User: The target is RelE, the toxin of a bacterial addiction module, and the binder is a nanobody.

Target: MTNIKPSTYQIKLAATCKKSLKKLSDSDKEAFKIVVEKLINDEVLDAKYNDHRLIGNLKDFRECHIKPDLLLIYQKRADELVLYCLDVGSHSKLFGR

Starting nanobody: QVQLVESGGGLVQPGRSLRLSCAASGYKINDDEVAWYRQAPGKQRELVASILVLDLSFYADSVKGRFTISRDNGKNTVYLQMNSLKPEDTAVYYCNVPAGDYWGQGTQVTVSS

Computed backbone of the complex, before any changes:
């Protein structure tokens, strides 16, 4: 058992992520807020979010499913306490270009 | 030149409220990320709350439900409403604009009986 409180991460958004956020529905923005708040407080995400590491040129990033087709690409930089959000959107938006 | 000026700190009893302000000049804060941090003596500076694009707000677990971050674009100012203050909230509070790594001078909040 441990009483260590999790560290809180500062959020940084890539320019693309900021633009993507502005296009989300109100329901999607609320889902984004819920998941990102969990991440900045260093919560372990439930299995339903299907959180996993990416490969290839994004190997330093993770992907989680805020909703089945609403993905967040992010990176936790524990040494800086930064949650970097690269982008958010559907599979086709993020990977179809 | 960018300046951030915090105000509103003070000495209050536990359970009371304070409202901190961070007035920005030389920089328009609407749509940008602004954060409140705090630092207690002998501790590392810690994030308290963030407000992002679309006024999406995020909180550390330790203050969730008690503190509210907000923004008034007309006054180019960010606020931290602090309710149900506890002794462990005692710290110097700083506002920060991450994009330019801008910081204010800080305002002292002391919660003591």

Where is the site?

Model: It spans the target's Q10–L13 strand, helical residues from K18 to N41, and nearby loops. Numbering is sequential along each chain, not an antibody scheme. All structures and binding effects here are computed and would need experimental confirmation. Each variant builds on the working design, the best so far, and replaces it only if predicted to bind better.

User: Is binding impaired by Y59I with N96V?

Model: Yes, severely, in the prediction. The backbone of Y59 in CDR2 hydrogen-bonds to target E37 and N41, and N96 in CDR3 bonds to target Q10. Valine lacks that polar side chain, which may contribute, but the variant cannot be placed reliably.

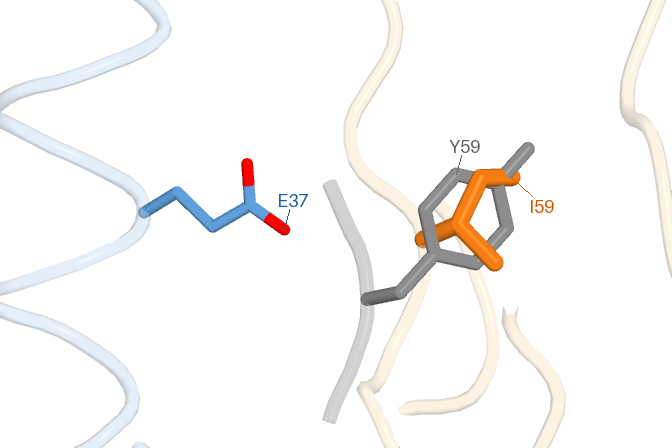
Y59I near target E37, with the old side chain gray, the new one orange and target residues blue. Only one of the repeated predictions is pictured each time, with dashes for its possible hydrogen bonds; some don't hold up in repeat predictions, and the text doesn't count them.

User: Is the binder improved by S57W and P98R?

Model: It appears not; predicted binding worsens sharply. S57 in CDR2 grazes target K33 and E37, while P98 in CDR3 rests on target Q10. No dependable pose emerges, perhaps because of added bulk or positive charge near a lysine-rich surface.

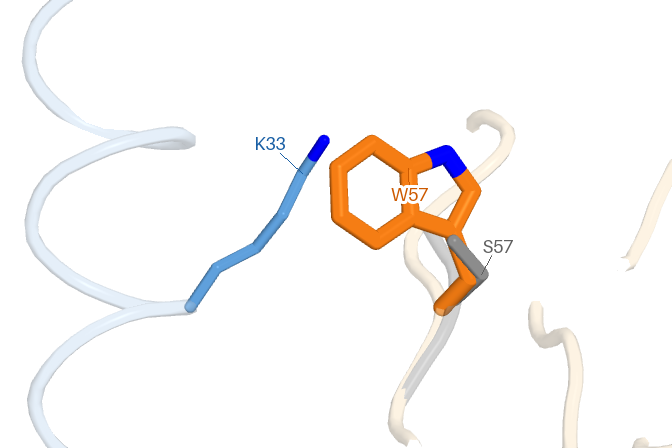
S57W near target K33.

User: Are E33V, L56I and G100P together a gain or a loss?

Model: A predicted loss. In CDR1, V33 touches target L13 but lacks glutamate's hydrogen bond to its backbone. In CDR2, I56 trades the target's hydrophobic L21 and F32 for K29 and K33, plausibly a poorer match. Position 100 stays off the interface.

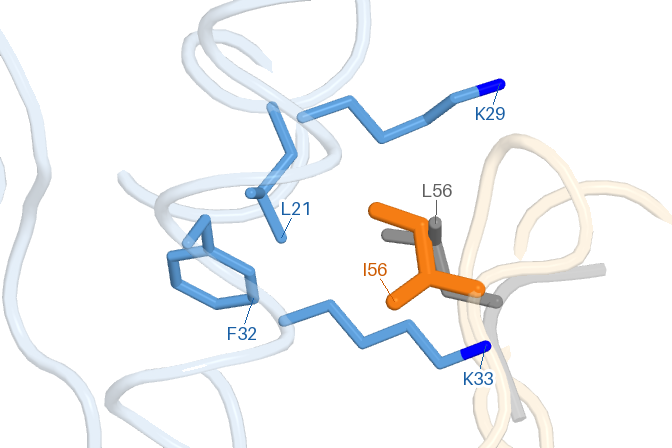
L56I among target L21, K29, F32 and K33.

User: True or false: D31W with Y59Q would boost affinity.

Model: False; predicted affinity falls steeply, with no trustworthy pose. Tryptophan cannot form the salt bridge from CDR1's D31 to target K22. Glutamine could in principle keep Y59's backbone bonds, so its role is unclear.

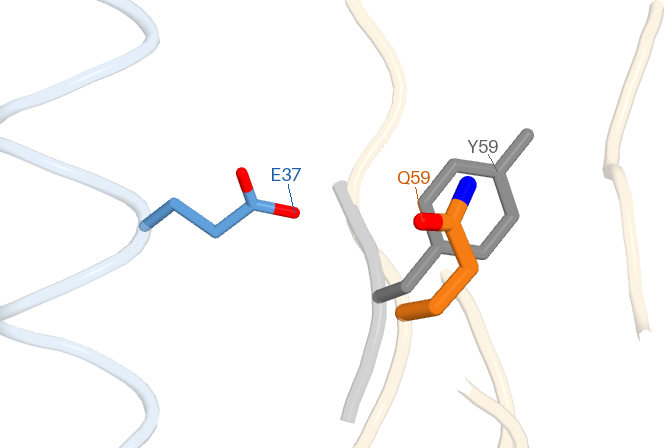
Y59Q near target E37.

User: Do S57G and F58P strengthen or weaken binding?

Model: They are predicted to weaken it greatly, leaving the pose uncertain. F58 in CDR2 nestles among target I11, F32, K33, V36 and E37. Proline probably cannot fill that space, and both mutations may disturb the backbone.

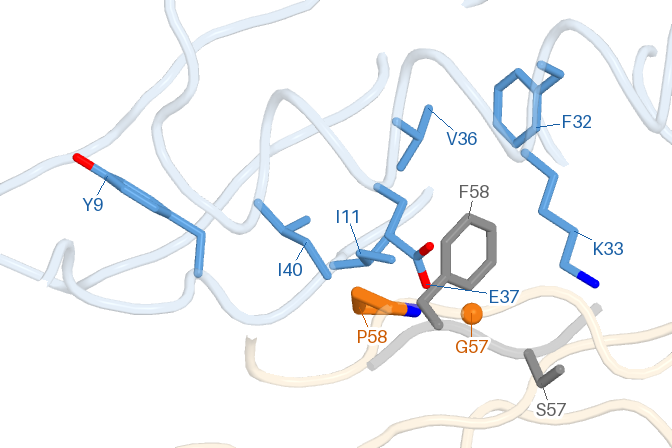
F58P and S57G overlaid on the earlier pose, near target I11, F32 and V36.

User: Would V53A and P98A tighten or loosen the grip?

Model: Loosen it, as modelled. V53 in CDR2 leans on target K22, which alanine no longer reaches, and A98 only brushes target Q10. Both side chains seem too small.

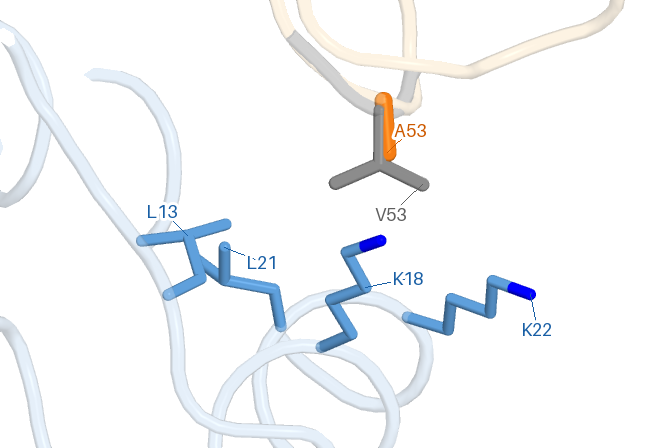
V53A near target L13, K18, L21 and K22.

User: Do S57L and P98Y impair binding?

Model: Yes, a large drop is predicted, without a credible pose. Both enlarge side chains, beside the target's K33 and Q10 respectively, so crowding is possible.

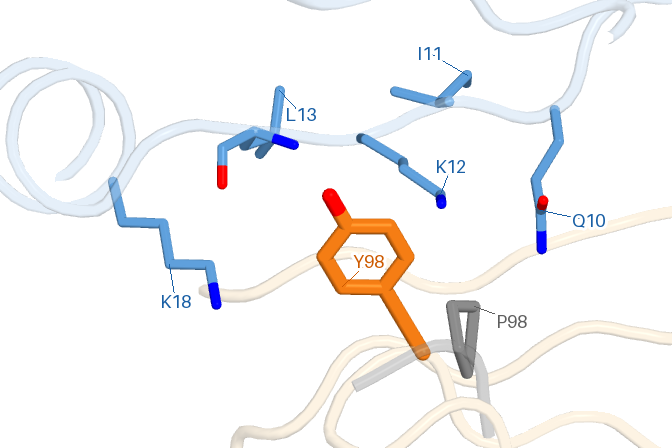
P98Y beside target Q10, I11 and K12.

User: Do P98V and A99Q improve the binder?

Model: It appears so; predicted binding improves, and both enter the working design. V98 keeps proline's contact with target Q10 and adds K12, while position 99 in CDR3 stays clear of the target. A compact branched side chain may suit this strand, though glutamine could help indirectly.

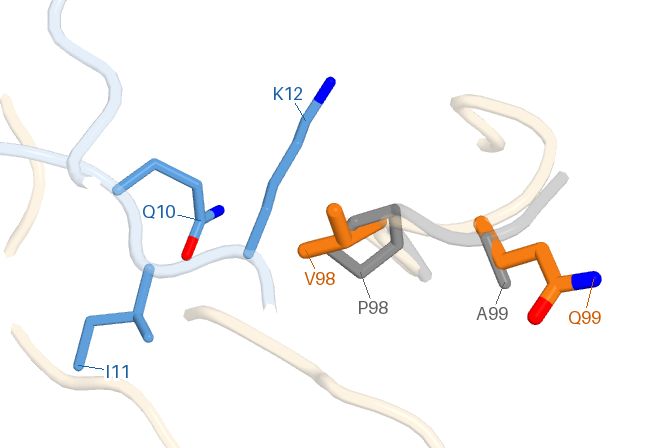
P98V and A99Q beside target Q10, I11 and K12.

User: Gain or loss for A35P with L52F?

Model: A heavy predicted loss, with no settled pose. L52 in CDR2 lies against target I11 and L13, where phenylalanine may be too bulky. A35 in CDR1 has no lasting target contact, but proline could distort the fold.

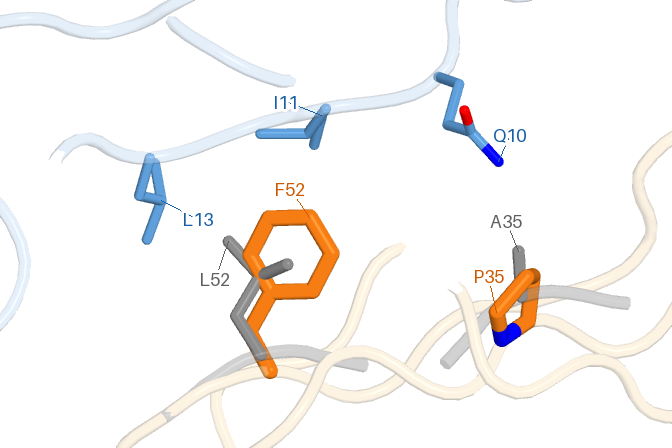
L52F and A35P near target Q10, I11 and L13.

User: True or false: V53Y, L56F and F58Y would raise affinity.

Model: False; computed affinity plunges and the placement is unreliable. V53 now meets target K18, L21 and K22, L56 meets target L21, F32 and K33, and F58 fills its hydrophobic patch. Enlarging them all may overcrowd the helical face.

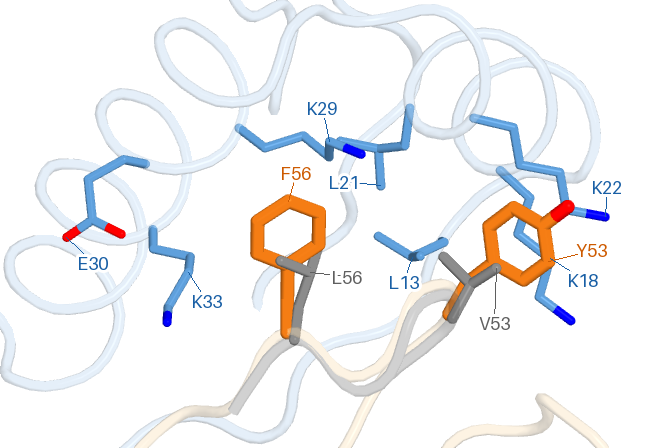
L56F and V53Y overlaid on the earlier pose, near target L21, K22 and K33.

User: Do N30S, E33V and L56I strengthen or weaken binding?

Model: They are predicted to weaken it greatly. V33 touches target L13 but forfeits the salt bridge E33 now makes with target K18, and binder D32's bridge to K18 goes too. I56 again leaves target L21 and F32. Position 30 in CDR1 stays out of contact, so lost charge pairing and packing are likelier causes.

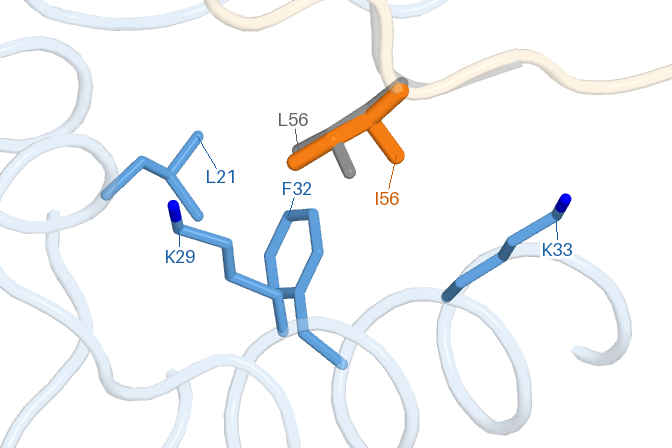
L56I among target L21, K29, F32 and K33.

User: Would D32E, E33D and L52V tighten or loosen the grip?

Model: Tighten it, by prediction, so all three join the working design. D33 keeps the bridge to target K18, and also contacts target L13 and hydrogen-bonds to its backbone. V52 still covers target I11 and L13, while E32 gives up its position's bridge to K18.

Elsewhere, binder D31 gains a backbone bond to target K18 and binder L54 reaches target L21, though binder Y37 and N96 stop bonding to target Q10. Shorter side chains at 33 and 52 may let the loops sit closer.

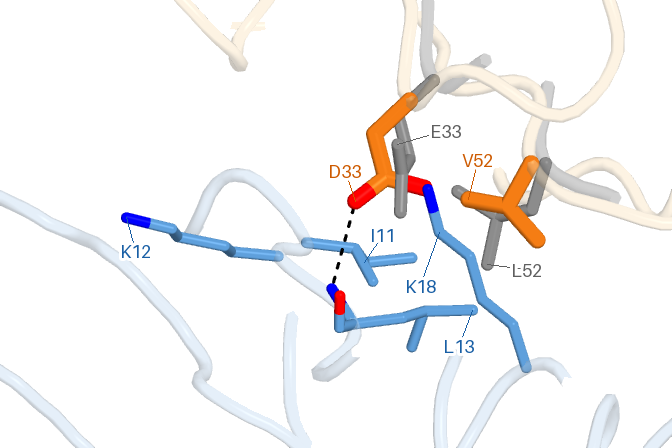
E33D and L52V near target I11, L13 and K18.

User: Is binding impaired by V53T, S57L and F58Y?

Model: Yes, heavily, in a model with a different pose. Y58 leaves the hydrophobic patch for target T8, Y9 and Q10, T53 moves from the helix to target L13, and L57 grazes target I40. The new hydroxyls may suit the old nonpolar contacts poorly.

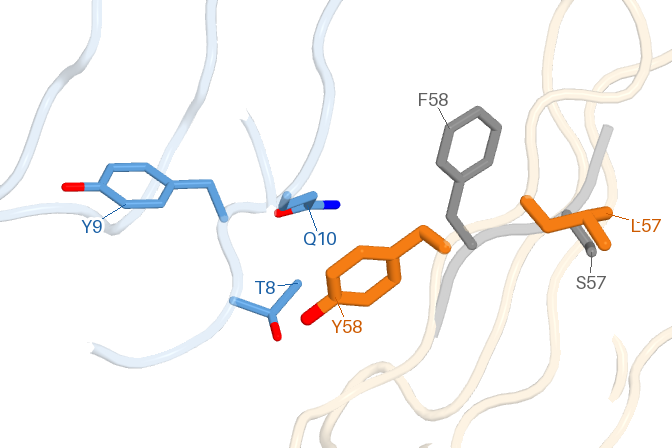
F58Y and S57L near target T8, Y9 and Q10, with the old binder overlaid on the new pose.

User: Is the binder improved by S50R and S57A?

Model: It appears not; predicted binding is much worse. S50 in CDR2 hydrogen-bonds to target Q10, whereas arginine reaches target I40 and the backbone of Y9. A57 gains a backbone bond to target K33, but the pose shifts, perhaps to accommodate arginine, and binder D31 loses its bonds to target K18 and K22.

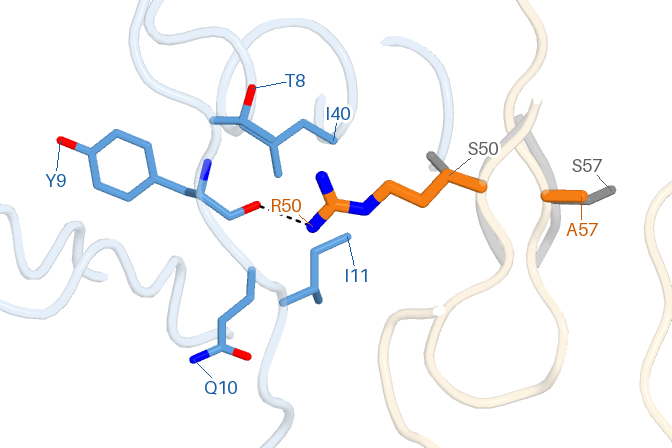
S50R and S57A near target Y9, Q10 and I40, with the old binder overlaid on the new pose.

User: Are D33V and N96Y a gain or a loss?

Model: A loss, as computed. V33 only skims target Q10 and I11, giving up the bonds to target L13 and K18. Y96, like asparagine, hardly meets target Q10, so the missing carboxylate is the likelier cause.

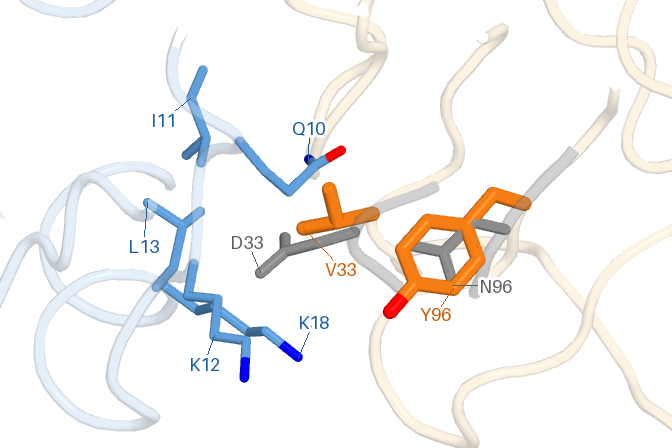
D33V and N96Y near target Q10, L13 and K18.

User: True or false: V52L with V53P would boost affinity.

Model: False; predicted affinity goes down. L52 still covers target I11 and L13, but P53 loses valine's close fit against target K18, L21 and K22. Hydrogen bonds to target Q10 return, while binder D33 loses those to target L13 and K18, suggesting the loops sit less well.

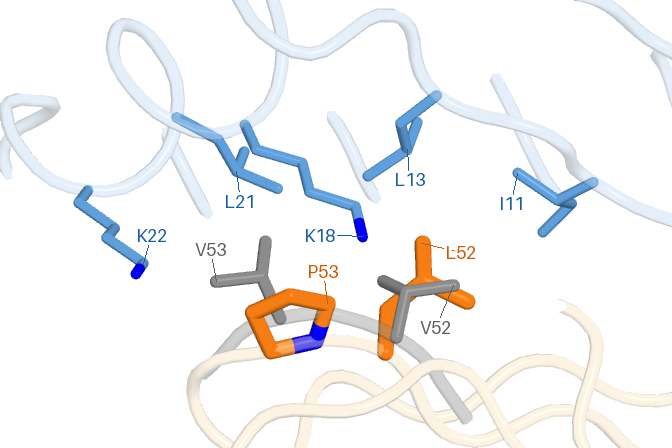
V53P and V52L near target I11, L13, K18 and K22.

User: Do V53G and F58A strengthen or weaken binding?

Model: They are predicted to weaken it substantially. The pose shifts, leaving G53 just touching target L13 and A58 skimming target T8–Q10 and I40. Stripping both side chains probably removes too much hydrophobic contact.

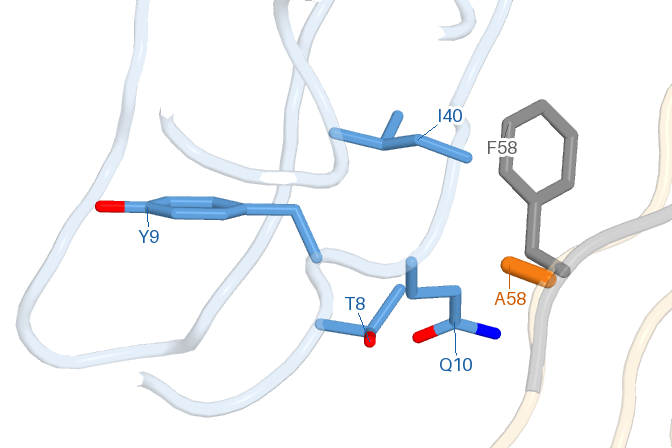
F58A near target T8, Y9, Q10 and I40, with the old binder overlaid on the new pose.

User: Would A35T and F58D tighten or loosen the grip?

Model: Loosen it greatly, by prediction, with no convincing pose. Aspartate would put a charge against the target's hydrophobic I11, F32 and V36, near acidic E37. A35 only brushes target Q10, so threonine's role is unclear.

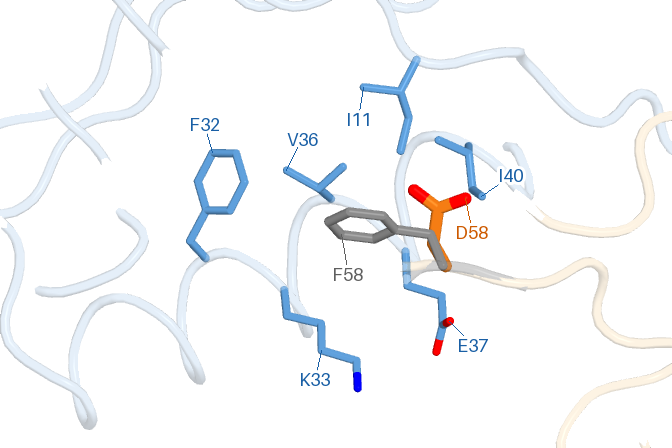
F58D overlaid on the earlier pose, near target I11, F32, V36 and E37.

User: Which design is best overall?

Model: The one carrying D32E, E33D, L52V, P98V and A99Q. It is predicted to bind far better than the start, with a confidently modelled interface.

Final nanobody: QVQLVESGGGLVQPGRSLRLSCAASGYKINDEDVAWYRQAPGKQRELVASIVVLDLSFYADSVKGRFTISRDNGKNTVYLQMNSLKPEDTAVYYCNVVQGDYWGQGTQVTVSS

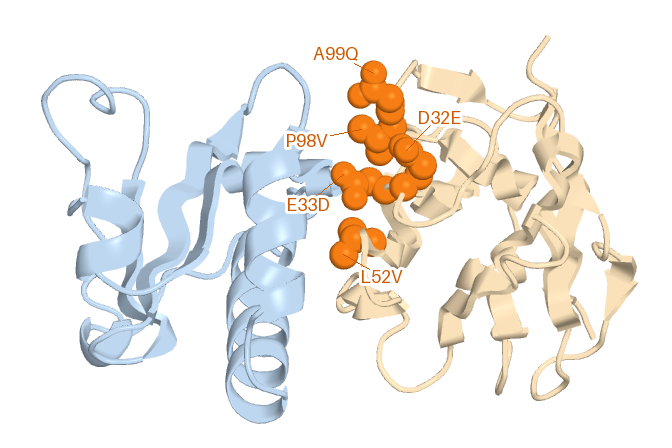
The final complex, with the target pale blue, the binder pale orange and side chains changed from the start as orange spheres.

User: What does this target want from a binder?

Model: The predictions favor a hydrophobic CDR2, with F58 against target I11, F32 and V36, L56 and L54 near target L21, and compact valines at 52 and 53. They favor acidic CDR1 side chains, D31 for target K22 and D33 for target K18 and the L13 backbone. Small S50 and V98 suit target Q10, while Y59's backbone and the framework's D61 and K64 hold target E37 and N41.

Since mutations always come in groups, individual roles remain inferences. The predictions argue against replacing F58 or V53, removing the acid at 33, swapping L56 for isoleucine, or adding bulk at 50, 52, 57 or 98.